# Mutations at the interface between a minibinder and a Bacillus ArsR/SmtB transcription factor

The binder covers a largely nonpolar surface of its target, an ArsR/SmtB family transcription factor from Bacillus. The surface comprises two helices near the start of the target chain, the short loop between them and the helix at the chain's end, with arginines along its edges. The binder is a 74-residue protein with three helices.

Target sequence: MDELKKEAALLRVLAHPVRLRLLHVLIQSRQCTVTELFHILEVPKSTISQHLTILKSLDVVCSRRKGAEKLYQVHNKTVNRIIQILL

Starting binder sequence: MFSIFEYFKRFFREMVRKAKSPKEFRAFLKENESELRELVESAKEILEKDGDKLSEDEYLVLYVFIVMLEDFFQ

Predicted structure:
Amino acid sequence: MDELKKEAALLRVLAHPVRLRLLHVLIQSRQCTVTELFHILEVPKSTISQHLTILKSLDVVCSRRKGAEKLYQVHNKTVNRIIQILL
Amino acid sequence: MFSIFEYFKRFFREMVRKAKSPKEFRAFLKENESELRELVESAKEILEKDGDKLSEDEYLVLYVFIVMLEDFFQ
Repeated sequence: MDELKKEAALLRVLAHPVRLRLLHVLIQSRQCTVTELFHILEVPKSTISQHLTILKSLDVVCSRRKGAEKLYQVHNKTVNRIIQILL
Repeated sequence: MFSIFEYFKRFFREMVRKAKSPKEFRAFLKENESELRELVESAKEILEKDGDKLSEDEYLVLYVFIVMLEDFFQ
């Protein structure tokens, strides 16, 4: 059913260590731009943007404008709870 | 391992620290493959035998651990 497929997709999103690091930083910092994430994670900006696009399409993160850049934050409460339990 | 939940949590923290790139993460998994496979089987046994005794947080930790690692070890 559609709910089971959404839950499985969410868990597969969490089953990626770069995405776990990215989500952990977003939760710790509350919100970050791609540039800030780049400096903290030391992962290429293109890789960060690809992961954020995936996470946004699944409603795990949301974004808003801050001048010329976007601020990202974790939107999904279940993901927030999982990351806080794990880390 | 007696405190398997604390072991899983430490392992998640190490993966997050060491997984600066997909290449480093895959190397970490290969170096620890036999131990990780045993942990997955232990987590499955705990869910099967004592799943009704676990807190929601404990259940979630084991479930995420199994799903994450089975995707890599298929």

All structures and binding outcomes here are computed, and none has been tested by experiment. Each variant carries binder mutations made in the current lead, the best design up to that point, and is compared with it.

## Binder helix 3 and the loop after helix 1

The first variant, K20Q with V64P, shows a decline in predicted affinity from the starting design. Binder V64 rests against target L11 and L86, whereas binder K20 only grazes the target. The variant yields no reliable model of the complex. Proline lacks the amide hydrogen that helical hydrogen bonding needs, so a distorted helix 3 is a plausible cause, though the mutations are not separated.

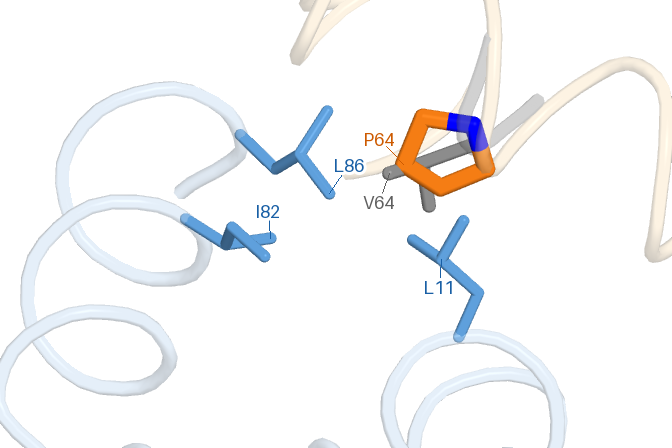
Binder mutation V64P near target L11, I82 and L86, with the old side chain in gray, the new one in orange and target residues in blue. In every panel, a dashed line is a polar contact in that particular model; some don't hold up in repeat predictions, and the text doesn't count them.

Checked computationally, K20D with M68I looks like an upgrade. Binder M68 touches target A15 and L20, while the shorter, branched I68 meets target L14 and A15. Binder M15 gains contacts with target A15, P17 and L20, although binder R13 loses its hold on target L87. Binder D20 makes no consistent contact. Better nonpolar packing around the target loop may explain the gain, but neither mutation can be credited alone. Both carry forward in the current lead.

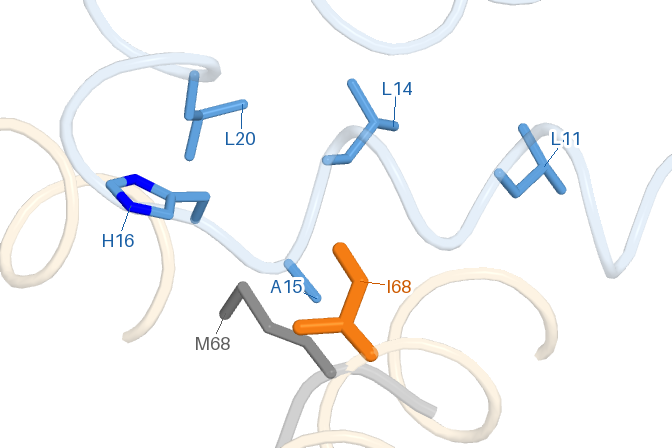
Binder mutation M68I with target L11, L14, A15, H16 and L20.

Introduced into the current lead, V61I and Y63L produce a large loss in predicted binding. Binder V61 touches target L86, and binder Y63 lies across target L4, K5, A8 and L11 while hydrogen bonding to the L4 backbone. No dependable bound structure emerges. Leucine has neither the broad ring nor the hydroxyl of tyrosine, though the extra bulk at position 61 could also contribute.

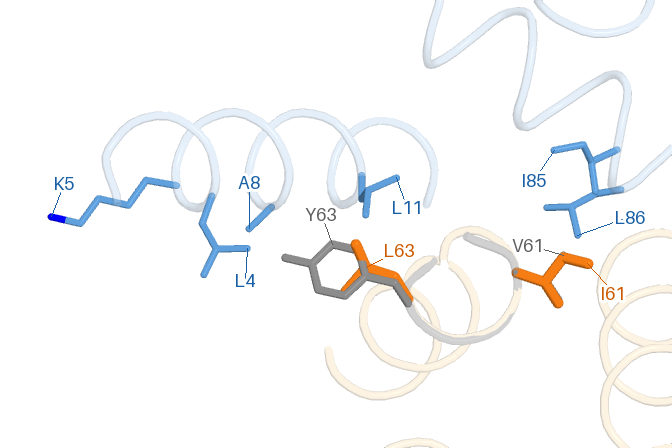
Binder mutations Y63L and V61I with target L4, K5, A8, L11, I85 and L86.

With Y63M alone, the predicted affinity falls steeply, and the binder cannot be placed with confidence. Methionine is long and nonpolar, but too slender to cover the target's first helix as a ring does. This single mutation suggests that hydrophobicity is not enough at position 63, and that the flat ring, its hydroxyl or both matter.

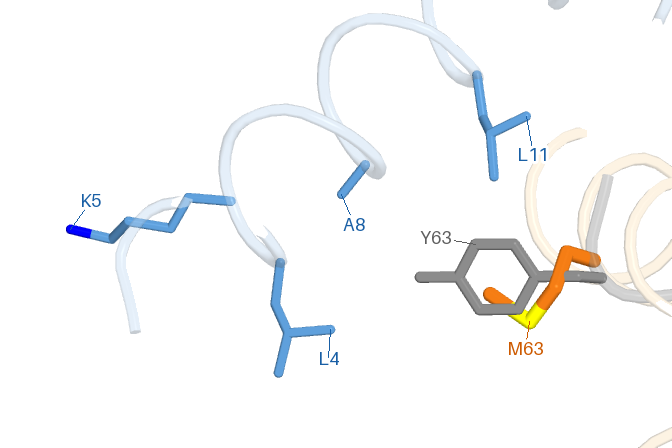
Binder mutation Y63M with target L4, K5, A8 and L11.

## The target patch from P17 to H24

For the F25Y variant, predicted binding deteriorates. Both rings touch target P17 from binder helix 2, but with tyrosine present, binder M15 loses its contacts with target A15 and P17. The added hydroxyl finds no hydrogen-bond partner on the target and may unsettle the neighboring packing.

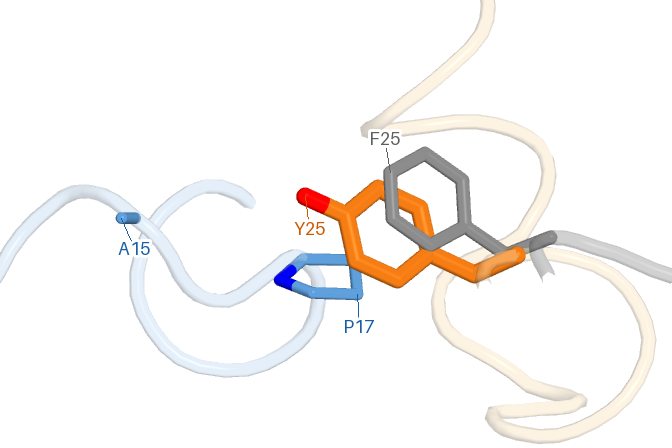
Binder mutation F25Y with target A15 and P17.

With F11Y, V16L and P22V together, the modelled engagement with the target fades sharply. Of the three binder residues, only V16 has regular contacts in the current lead, with target L20, R21 and L87. The variant has no trustworthy complex to inspect. Changes at positions 11 and 22 could act through the binder's own fold, but the contacts do not identify the cause.

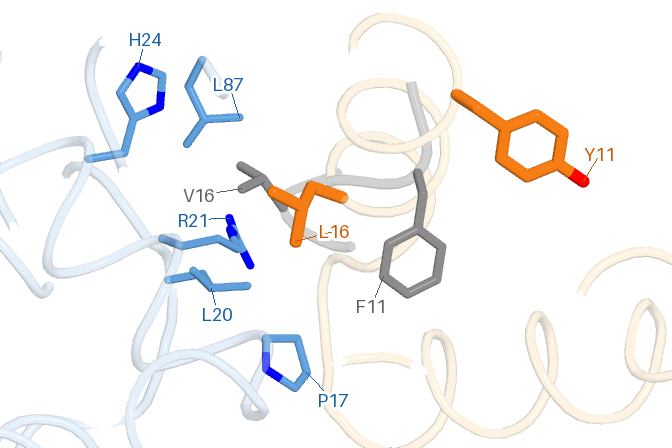
Binder mutations V16L and F11Y with target P17, L20, R21, H24 and L87.

The combination of V16L, Y59R and V64A gives an improvement in predicted affinity over the current lead. Binder L16 keeps the contacts of valine and extends to target H24. Binder R59 settles against target L4, which tyrosine only brushes, and binder A64 touches target L11 as well as I82. Elsewhere, binder D20 forms a salt bridge with target R21 and binder L60 reaches target T78. Binder M15 loses target A15, and binder Y63 and V67 lose target L11.

The longer reach of leucine and the small, helix-favoring alanine may both help, but their shares are unknown. V16L is evidently tolerated in this setting, which casts suspicion on its partners in the preceding variant. All three mutations join the current lead.

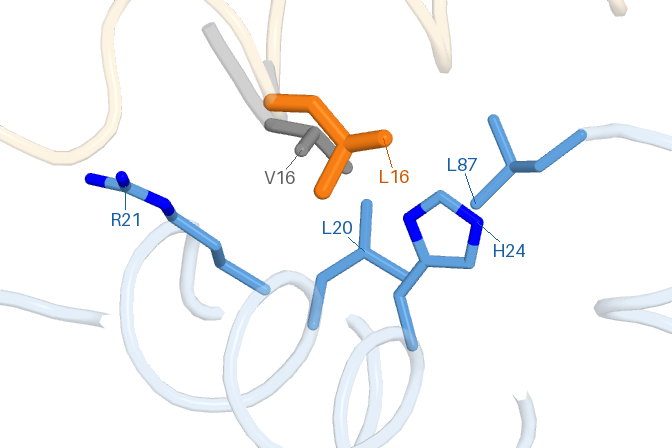
Binder mutation V16L with target L20, R21, H24 and L87.

In simulation, A19D with V61Y looks like a major downgrade. Binder A19 sits against target P17 and R21, and binder V61 against target I82 and L86. No credible bound arrangement is found. Aspartate might in principle pair with target R21, but it also brings a charge beside the proline ring, and tyrosine may be too large for the valine's place.

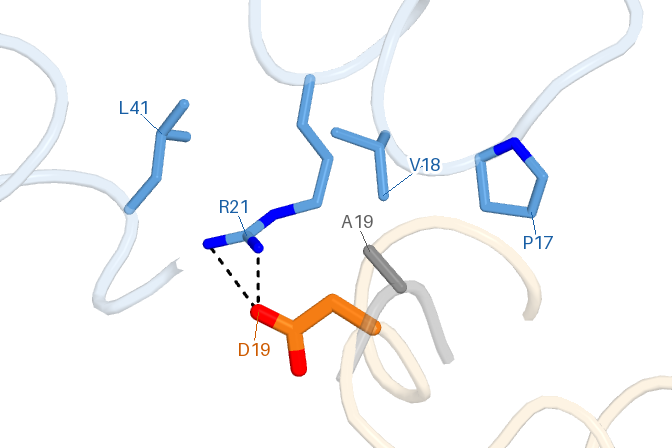
Binder mutation A19D with target P17, V18, R21 and L41.

## The binding faces of helices 1 and 3

Adding R37K and Y63L to the current lead produces a large loss in computed binding, with no well-defined complex. Binder R37 has no persistent target contact, and lysine preserves its charge. Binder Y63 covers target L4, K5 and A8, so removal of its ring is the likelier cause, in keeping with Y63M.

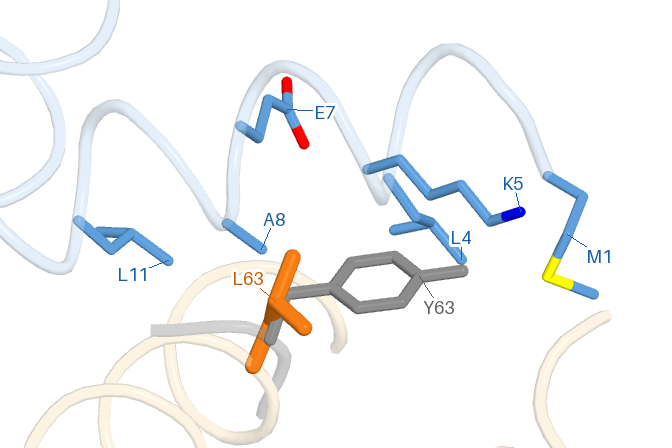
Binder mutation Y63L with target M1, L4, K5, E7, A8 and L11.

With L16R, D57P and A64G introduced, the expected affinity drops heavily, and the binder's position becomes uncertain. Each mutation has a plausible cost. Arginine replaces a nonpolar contact with a positive charge near target R21. Proline removes the salt bridge from binder D57 to target R81 and may strain helix 3. Glycine gives up the methyl group touching target L11 and I82 and, like proline, favors helices poorly.

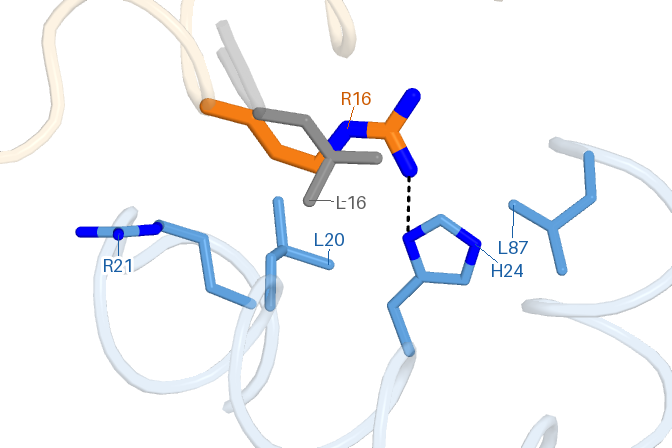
Binder mutation L16R with target L20, R21, H24 and L87.

For the variant with R13K and L16K, binding is predicted to weaken. At binder position 13, both side chains only skim target L86 and L87. Binder K16 still lies along target L20, R21 and H24 and adds a hydrogen bond to H24, but it loses leucine's contact with target L87. The hydrogen bond probably does not repay the lost packing and the like charge near target R21, although R13K is not tested separately.

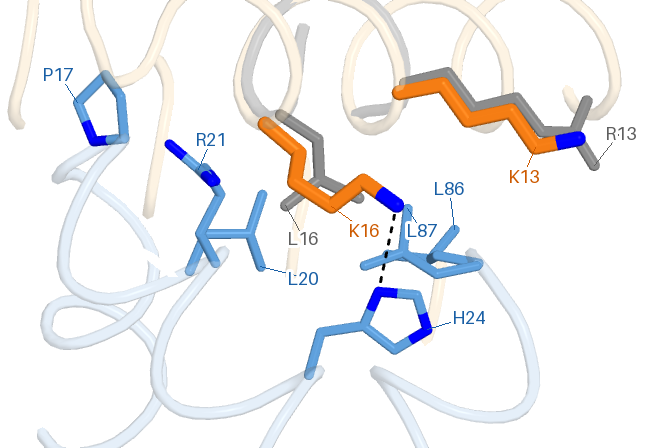
Binder mutations L16K and R13K with target P17, L20, R21, H24, L86 and L87.

In the variant carrying A19G and V61A, predicted engagement fades greatly. Binder G19 makes only faint contact with target P17, V18 and R21, and binder A61 loses target I82 and scarcely reaches I85 and L86. Binder K9, R59 and L60 also lose contacts with target L86, L4 and T78, respectively. Binder Y63 and V67 gain contacts on the target's first helix, but these apparently cannot offset two underfilled sites.

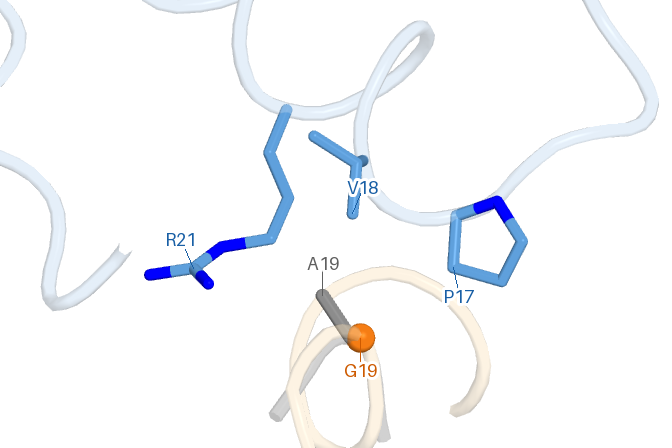
Binder mutation A19G with target P17, V18 and R21.

The K9R, L60T and I68L variant shows a steep decline in predicted affinity and gives no reliable complex. Binder L60 bridges the target's first and last helices, touching L4, T78, R81 and I82, and the shorter, polar threonine is unlikely to fill that space. The other mutations alter the contacts of binder K9 with target L86 and binder I68 with target L14 and A15, so the cause remains unassigned.

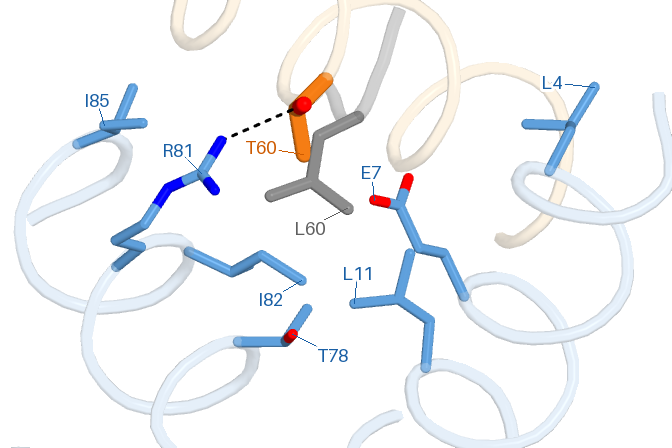
Binder mutation L60T with target L4, E7, L11, T78, R81, I82 and I85.

Evaluated by computation, M15I with Y63L looks like a severe downgrade, with no convincing bound structure. The flexible binder M15 lies against target P17 and L20, which a shorter, branched isoleucine may reach less easily. Since every other variant lacking binder Y63 also fares badly, this result says little about position 15 itself.

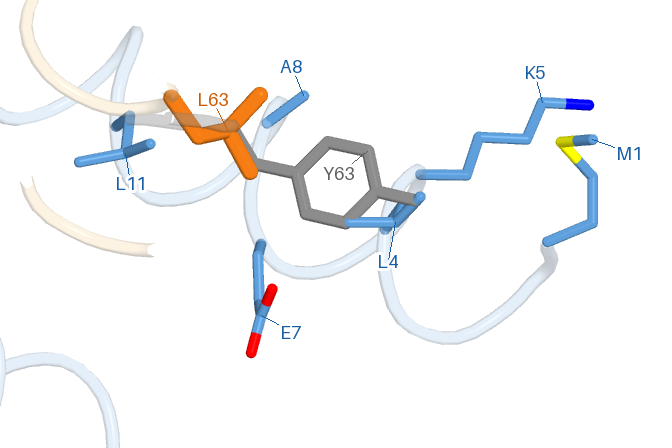
Binder mutation Y63L with target M1, L4, K5, E7, A8 and L11.

## The rim near target A15 and P17

Placed in the current lead, F72Y produces a loss in predicted binding. Binder Y72 keeps the contact of phenylalanine with target A15 and adds a hydrogen bond to that residue's backbone, so the contacts do not explain the loss. One possibility is that removing water from the hydroxyl costs more than the bond returns.

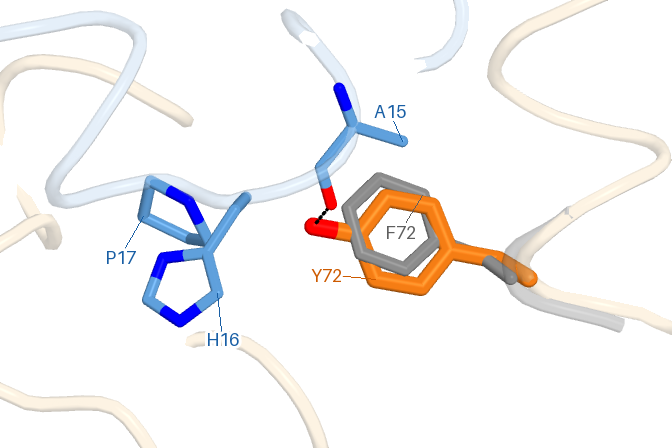
Binder mutation F72Y with target A15, H16 and P17.

With R13F, A19V and D57I, the computed affinity falls a long way, and no binding mode is clearly supported. All three mutations add hydrophobicity, but isoleucine cannot keep the salt bridge from binder D57 to target R81, and valine may crowd target P17 and R21. Binder R13 has only marginal contacts to lose. Any of the three could be responsible.

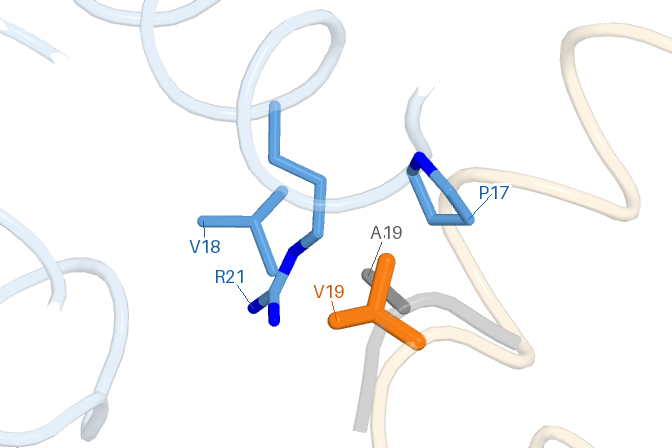
Binder mutation A19V with target P17, V18 and R21.

## The target's C-terminal leucines and the loop at A15

For K9R with F12P, modelled binding deteriorates severely, and the complex is left unresolved. Binder K9 and F12 both touch target L86. Proline removes a large nonpolar side chain and interrupts helix 1, which makes it the stronger suspect, although K9R also appears in an earlier variant that fares badly.

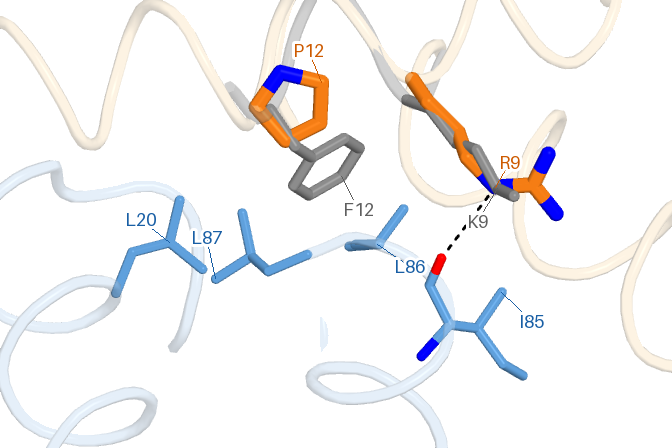
Binder mutations F12P and K9R with target L20, I85, L86 and L87.

With F12L alone, the predicted engagement with the target intensifies greatly. Binder F12 touches only target L86, whereas binder L12 touches both target L20 and L86. Binder F8 also gains target L86, and binder M15 adds target A15 and H16. Leucine is smaller and more adaptable than the rigid ring and, unlike proline, suits a helix, so it probably lets helix 1 seat more closely. This variant becomes the current lead.

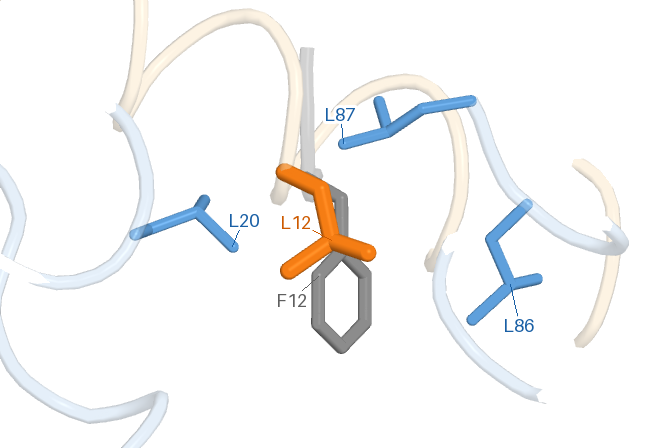
Binder mutation F12L with target L20, L86 and L87.

The L29M and D71N variant shows a large decline in predicted affinity. Binder position 29 has no stable target contact with either side chain, and binder N71 touches target A15 just as D71 does. Elsewhere, binder E56 loses its salt bridge to target R81, and binder E56 and R59 both leave target L4, despite new helix 3 contacts with target L11 and I85. The binder appears to shift, but the local contacts do not show why.

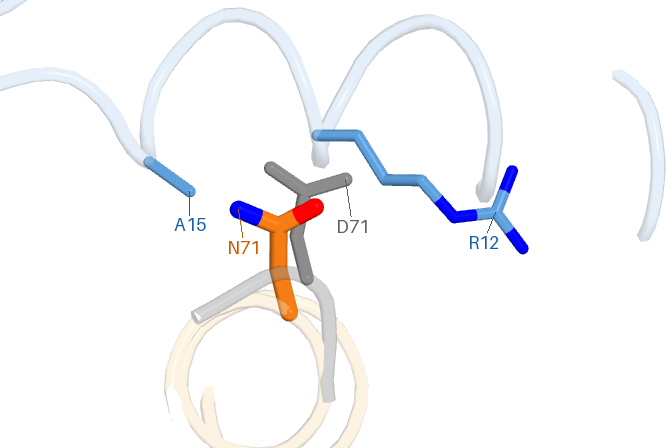
Binder mutation D71N with target R12 and A15.

## What the target wants from a binder

The best design overall is the F12L variant, which also carries V16L, K20D, Y59R, V64A and M68I. It is predicted to bind far better than the starting design, and its interface is modelled with confidence.

Final binder sequence: MFSIFEYFKRFLREMLRKADSPKEFRAFLKENESELRELVESAKEILEKDGDKLSEDERLVLYAFIVILEDFFQ

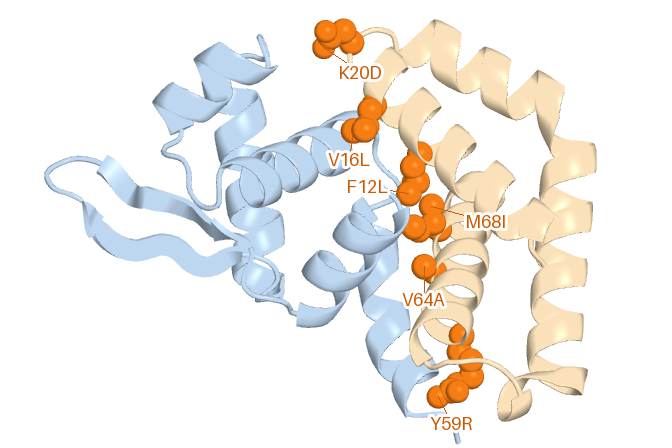
The final complex, with the target in pale blue, the binder in pale orange and the side chains that differ from the start as orange spheres.

The predictions favor nonpolar side chains of well-matched size. On binder helix 1, L12, M15 and L16 surround target L20 and extend to target P17, H24, L86 and L87, with leucine clearly preferred to phenylalanine at position 12. On helix 3, binder L60, V61 and A64 meet target I82, while binder I68 covers target L14 and A15. Alanine at binder position 19 fits against target P17 and R21. Variants that enlarge or shrink position 19 or 61 all fare worse, though always alongside other mutations.

The predictions also favor tyrosine at binder position 63, where it spans target L4, K5 and A8 and, in the final design, hydrogen bonds to target D2. Complementary charges sit at the edge, with binder E56 and D57 paired to target R81 and binder R59 to target D2.

They disfavor replacing binder Y63 with leucine or methionine, and adding a hydroxyl to binder F25 or F72. On the weaker evidence of combined mutations, they also argue against a positive charge at binder position 16, the loss of binder D57, and proline or glycine in the binding helices.